Side-chain recognition between a nanobody and a Fusarium PA14 domain-containing protein

A chain-terminal asparagine stood out in the binding site of the target, a PA14 domain-containing protein from Fusarium, on a surface built mostly from strands.

Target sequence: MSSAQGFITSIQPGRFTATFNIDDSVYVFSGDVNPPTQPFQSNSATLEYNSVESLGGFQQFNGIIGSGNEVSFTFSDGTAIKGPLDIPVNPASQVSGTGSWSLN

Starting nanobody sequence: EVQLVESGGGVVQPGRSLRLSCAASGFEFSRRMMHWVRQAPGKGLEWIGNIYAGGETNYNPSLKSLVTISRDDSTNTLYLQMNSLRAEDTAIYYCARGGAYSPGFYDVEAFKYWGKGTLVTVSS

Every structure and binding effect described here was predicted by computation rather than measured. Numbering is sequential along each chain, with no antibody scheme.

At the outset, the binder's CDR1 lay against target Leu103 and the terminal Asn104, CDR2 against target Ser30 and Ser102, and CDR3 against target Thr9, Ile11 and Asn104. Each variant carried one replacement in the binder and was compared with the template, the best design up to that point.

1. With Gly54Tyr, the predicted interaction was essentially undisturbed, and the template stayed. In CDR2, a backbone hydrogen bond to target Ser100 gave way to packing against target Gly57 and Ser100, apparently an even exchange.

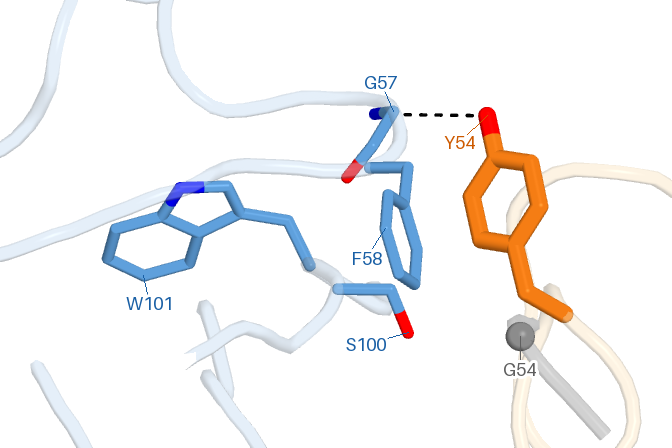
Gly54Tyr, with the old residue in gray, the new side chain in orange and target Gly57, Phe58, Ser100 and Trp101 in blue. The close-ups each come from a single predicted structure, whose polar contacts are dashed; some don't hold up in repeat predictions, and the text doesn't count them.

2. Once Asn58Asp was introduced, the template was outperformed in predicted binding, and the variant took its place. The CDR2 asparagine had only grazed target Arg15, whereas aspartate formed a salt bridge with it. The two side chains are nearly identical in shape, so the gain probably came from charge.

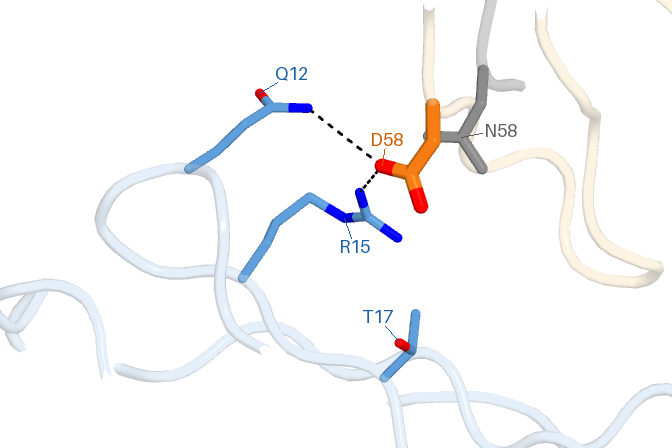
Asn58Asp beside target Gln12, Arg15 and Thr17.

3. For the Tyr52Phe variant, binding was expected to be on par with the template's, so tyrosine remained. Either CDR2 ring rested on target Val28 and Ser30. Phenylalanine also reached target Thr17, while binder Pro103 lost its contact with target Phe7.

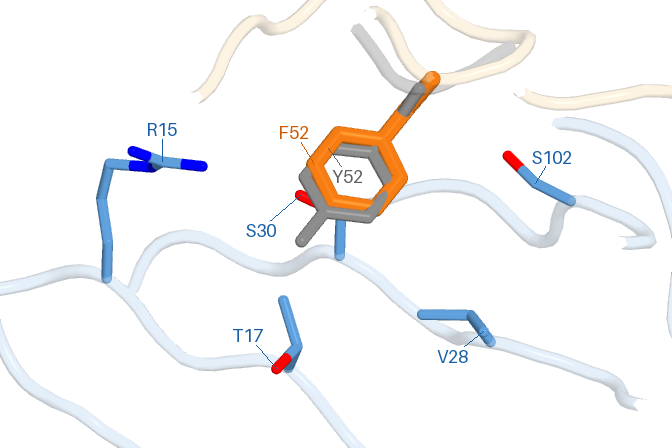
Tyr52Phe with target Thr17, Val28 and Ser30.

4. Computationally, the binder carrying Arg32His bound more favorably than the template and succeeded it. Histidine kept the CDR1 packing against target Leu103 but gave up arginine's hydrogen bond to the backbone of target Asn104. These contacts did not explain the gain, although a less flexible side chain may cost less to immobilize.

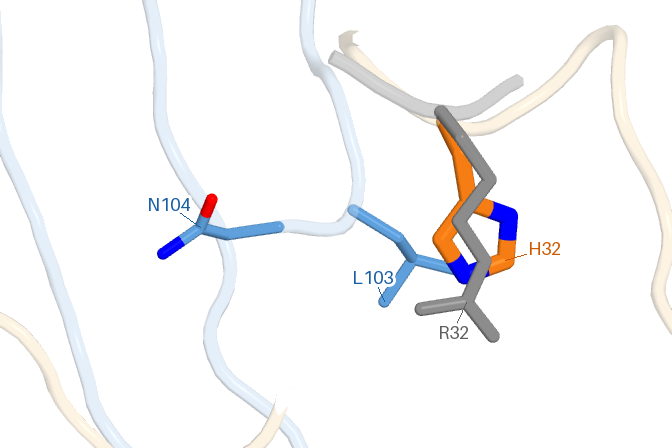
Arg32His beside target Leu103 and Asn104.

5. Predicted binding after Asp58Glu was far weaker, and aspartate was retained. The template had a salt bridge to target Arg15, but the variant could not be placed reliably on the target. Glutamate keeps the charge and adds a methylene group, which suggested that length mattered here as well as charge.

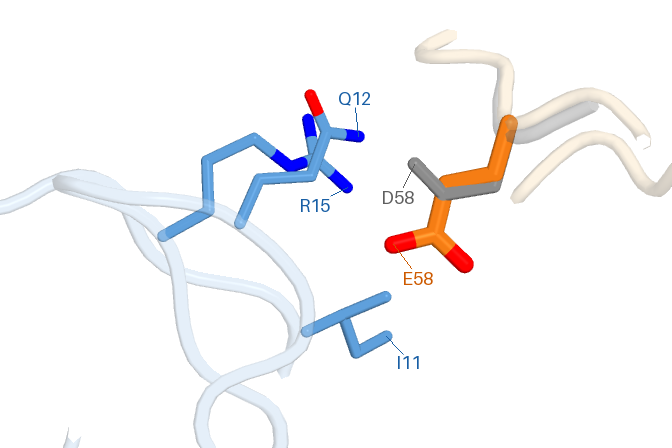
Asp58Glu laid onto the template's pose, with target Ile11, Gln12 and Arg15.

6. The Tyr101Lys variant was modelled to be about as good a binder as the template, which was kept. The CDR3 tyrosine had covered target Phe7, Asn21 and Val26, and of these lysine met only Asn21. A new hydrogen bond between binder His35 and target Asn104 may have offset the lost packing.

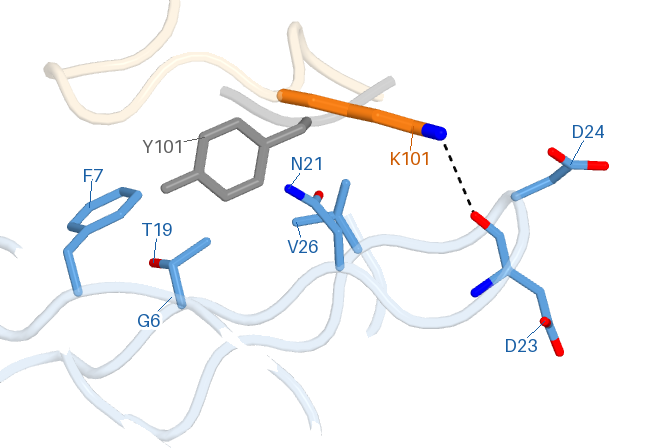
Tyr101Lys among target Phe7, Asn21, Asp23, Asp24 and Val26.

7. Due to Ala53Gly, the predicted interaction was severely undermined, and the replacement was dropped. The CDR2 alanine had both packed against target Ser102 and hydrogen-bonded to it through the backbone. No dependable binding arrangement emerged for the variant. Removing the methyl group may have cost a close fit while also loosening the loop.

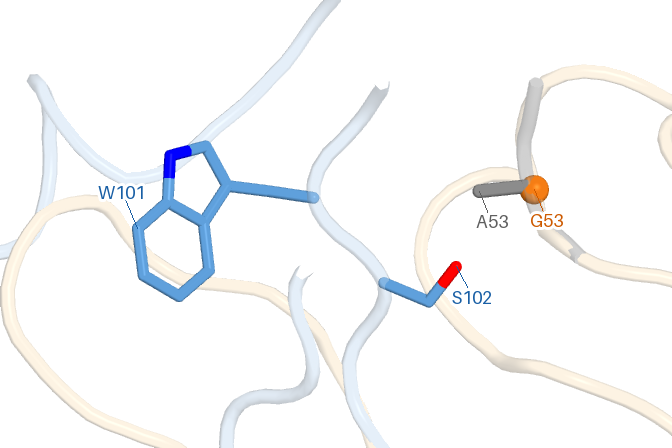
Ala53Gly laid onto the template's pose, with target Trp101 and Ser102.

8. When Tyr52Phe was made in the template carrying His32, that template was matched in predicted binding and remained in use. Both rings lay against target Thr17 and Ser30, so the hydroxyl appeared to contribute little.

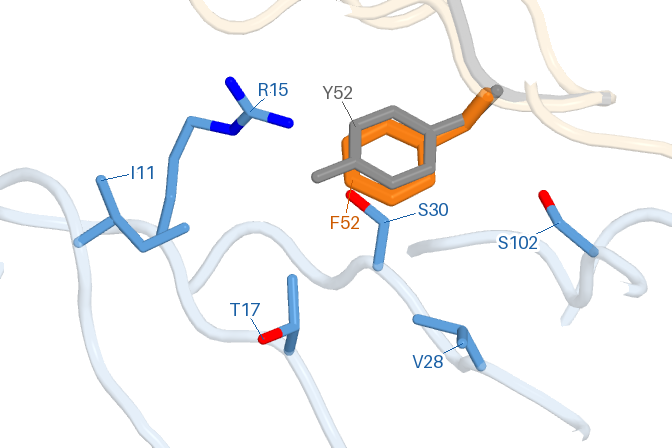
Tyr52Phe with target Arg15, Thr17, Val28 and Ser30.

9. For the Phe105Tyr variant, binding was expected to be far weaker than the template's, and phenylalanine stayed. This CDR3 ring had only brushed target Thr17 and Thr19, yet the variant yielded no trustworthy model of the complex. Such light contacts did not explain the loss; the added hydroxyl may have lacked room or a polar partner.

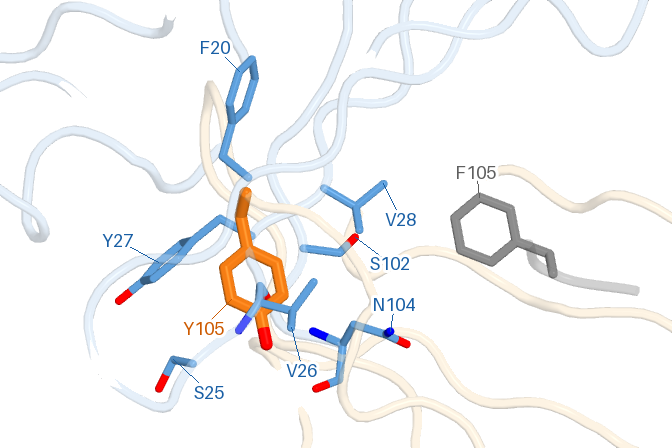
Phe105Tyr laid onto the template's pose, with target Val26, Tyr27, Val28 and Asn104.

10. Computationally, the binder carrying Ala53Gln bound far less favorably than the template and was set aside. Its position on the target was uncertain, leaving nothing to compare with alanine's packing and backbone hydrogen bond at target Ser102. Together with the glycine result, this implied a close fit that needed a small side chain.

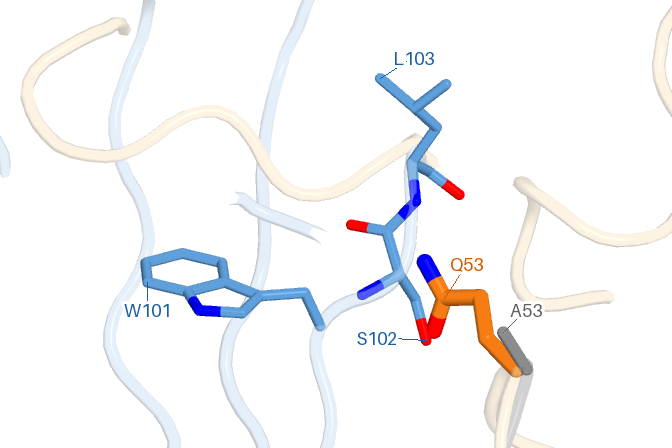
Ala53Gln laid onto the template's pose, with target Trp101, Ser102 and Leu103.

11. Predicted binding after Gly98Ser was stronger, and this variant became the template. Glycine had scarcely reached target Asn104, whereas serine hydrogen-bonded to it. The backbones of binder Gly99 and Ala100 also gained hydrogen bonds to that residue, and binder Tyr101 gained packing against target Phe20. The small polar side chain plausibly organized CDR3 around the end of the target chain.

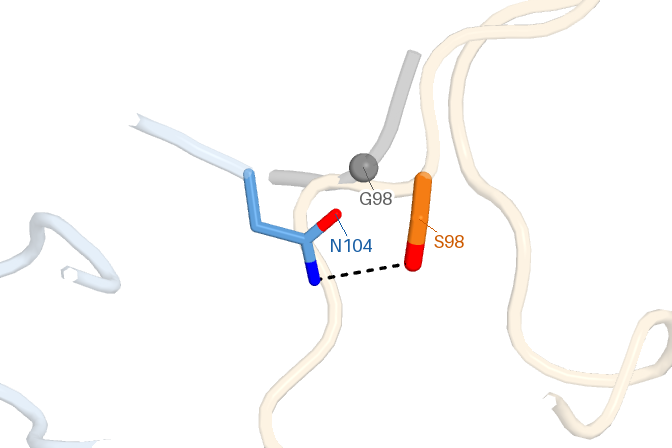
Gly98Ser beside target Asn104.

12. Toward this target, the Tyr101Phe variant was predicted to be as good a binder as the template, and it was not adopted. Phenylalanine preserved the contacts with target Phe7, Thr19, Phe20, Asn21 and Val26 and added target Gly6, so the ring seemed sufficient for this patch. Binder Gly54 lost its backbone hydrogen bond to target Ser100.

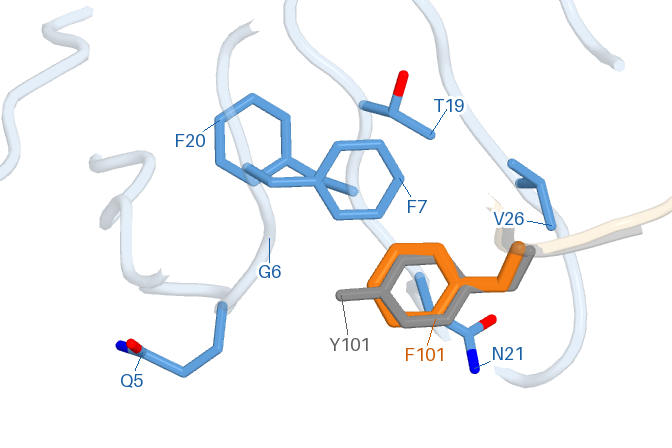
Tyr101Phe among target Gly6, Phe7, Thr19, Phe20, Asn21 and Val26.

13. With Tyr52Phe in the template carrying Ser98, the computed interaction was undisturbed, and tyrosine was again kept. Packing against target Thr17 and Ser30 persisted. Elsewhere, binder Phe105 gained contact with target Val28, while the backbone of binder Gly54 lost its bond to target Ser100.

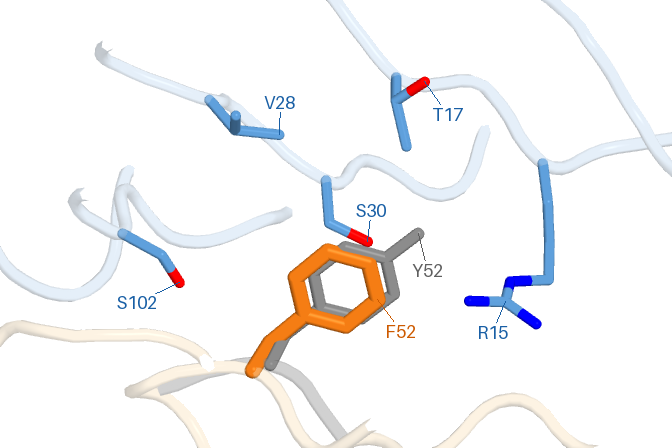
Tyr52Phe with target Thr17, Val28, Ser30 and Ser102.

14. Once Ser102Thr was introduced into the binder's CDR3, the template was matched in predicted binding and stayed in place. Either residue only skimmed target Phe7, so the extra methyl group apparently found little to engage. The hydrogen bond from binder Gly54 to target Ser100 again disappeared without evident cost.

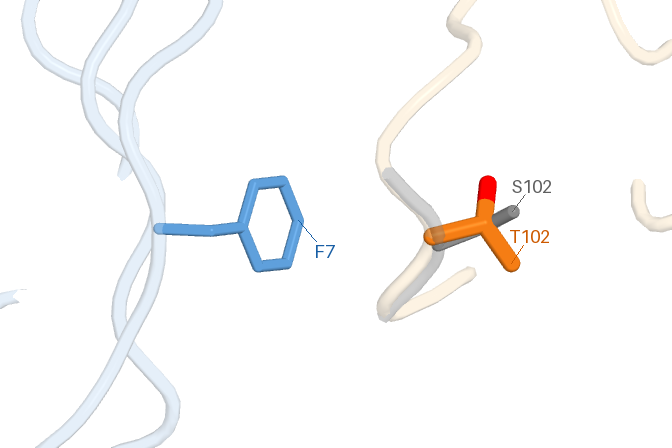
Binder Ser102Thr beside target Phe7.

15. For the Ala100Tyr variant, binding was expected to be weaker than the template's, and alanine was retained. Its backbone hydrogen bond to target Asn104 gave way to glancing contacts with target Val26 and Asn104, and binder Ser98 lost its own bond to that asparagine. The bulky ring probably displaced this stretch of CDR3.

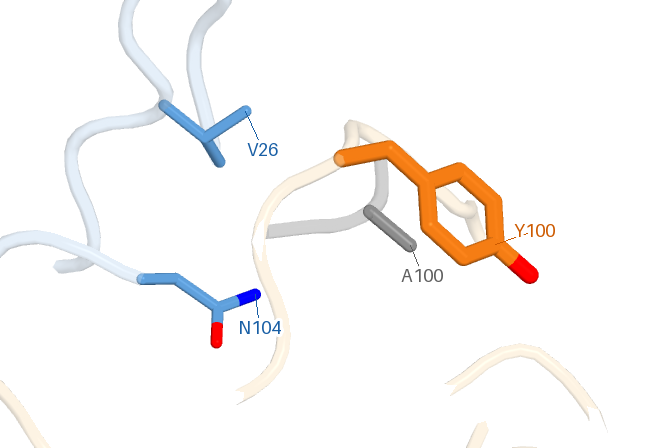
Ala100Tyr beside target Val26 and Asn104.

16. Computationally, the binder carrying Glu56Tyr bound comparably to the template, which was kept. Tyrosine still leaned on target Arg15 but exchanged glutamate's salt bridge for a hydrogen bond. Removal of a negative charge near target Asp32, along with new packing of binder Phe105 against target Val28, may have balanced that exchange.

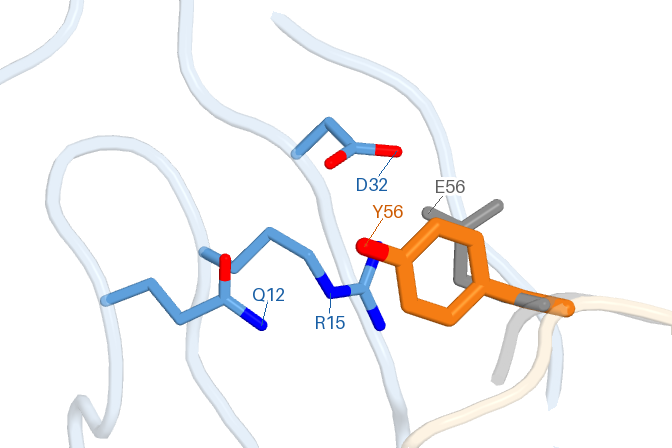
Glu56Tyr with target Gln12, Arg15 and Asp32.

17. Predicted binding after Met33Ile was stronger, and the variant became the template. Isoleucine kept the CDR1 packing against target Val28 and Ser102 and the main-chain hydrogen bond with target Leu103, but no longer touched target Asn104. No added contact accounted for the gain; a stiffer, branched side chain may have suited the strand surface better.

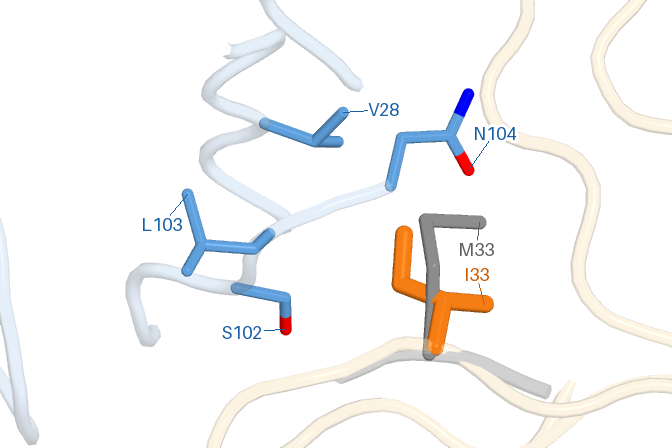
Met33Ile among target Val28, Ser102, Leu103 and Asn104.

18. The Asp58Lys variant was modelled to be a worse binder than the template, and aspartate stayed. Packing against target Ile11 and the salt bridge to target Arg15 were lost, and a positive charge now sat near that arginine. These changes probably outweighed a new hydrogen bond from binder Glu56 to target Ser30.

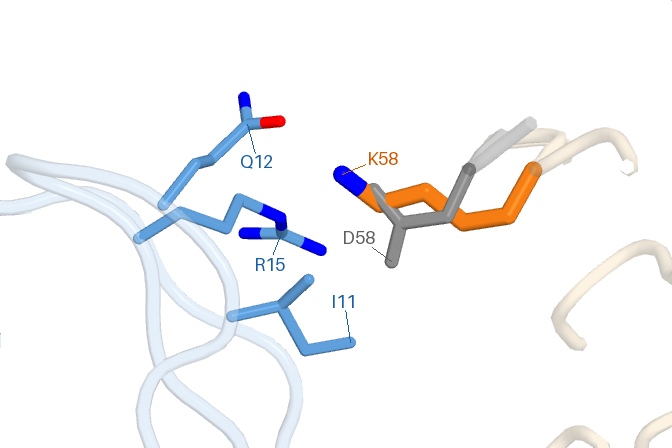
Asp58Lys with target Ile11, Gln12 and Arg15.

The best design overall carried Arg32His + Met33Ile + Asn58Asp + Gly98Ser. It was predicted to bind far better than the starting nanobody, with a confidently modelled interface.

Final sequence: EVQLVESGGGVVQPGRSLRLSCAASGFEFSRHIMHWVRQAPGKGLEWIGNIYAGGETDYNPSLKSLVTISRDDSTNTLYLQMNSLRAEDTAIYYCARSGAYSPGFYDVEAFKYWGKGTLVTVSS

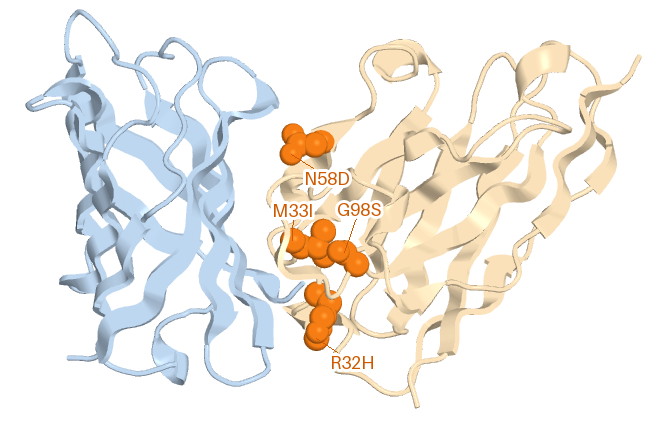
The final complex, with the target in pale blue, the binder in pale orange and the side chains that differ from the start as orange spheres.

The predictions favored a binder that held both the end of the target chain and target Arg15. At the chain end, they preferred binder His32 against target Leu103, a branched hydrophobic Ile33 against target Val28 and Ser102, and a small polar Ser98 joining the neighboring CDR3 backbone in hydrogen bonds to target Asn104. Opposite target Arg15, they preferred the short acidic side chain of binder Asp58.

Other binder positions allowed some latitude: tyrosine or phenylalanine at 52, either ring or lysine at 101, tyrosine at 54 or 56, and threonine at 102. The predictions disfavored a longer acid or a positive charge at 58, shrinking or enlarging Ala53, a bulky ring at 100, and a hydroxyl added to Phe105.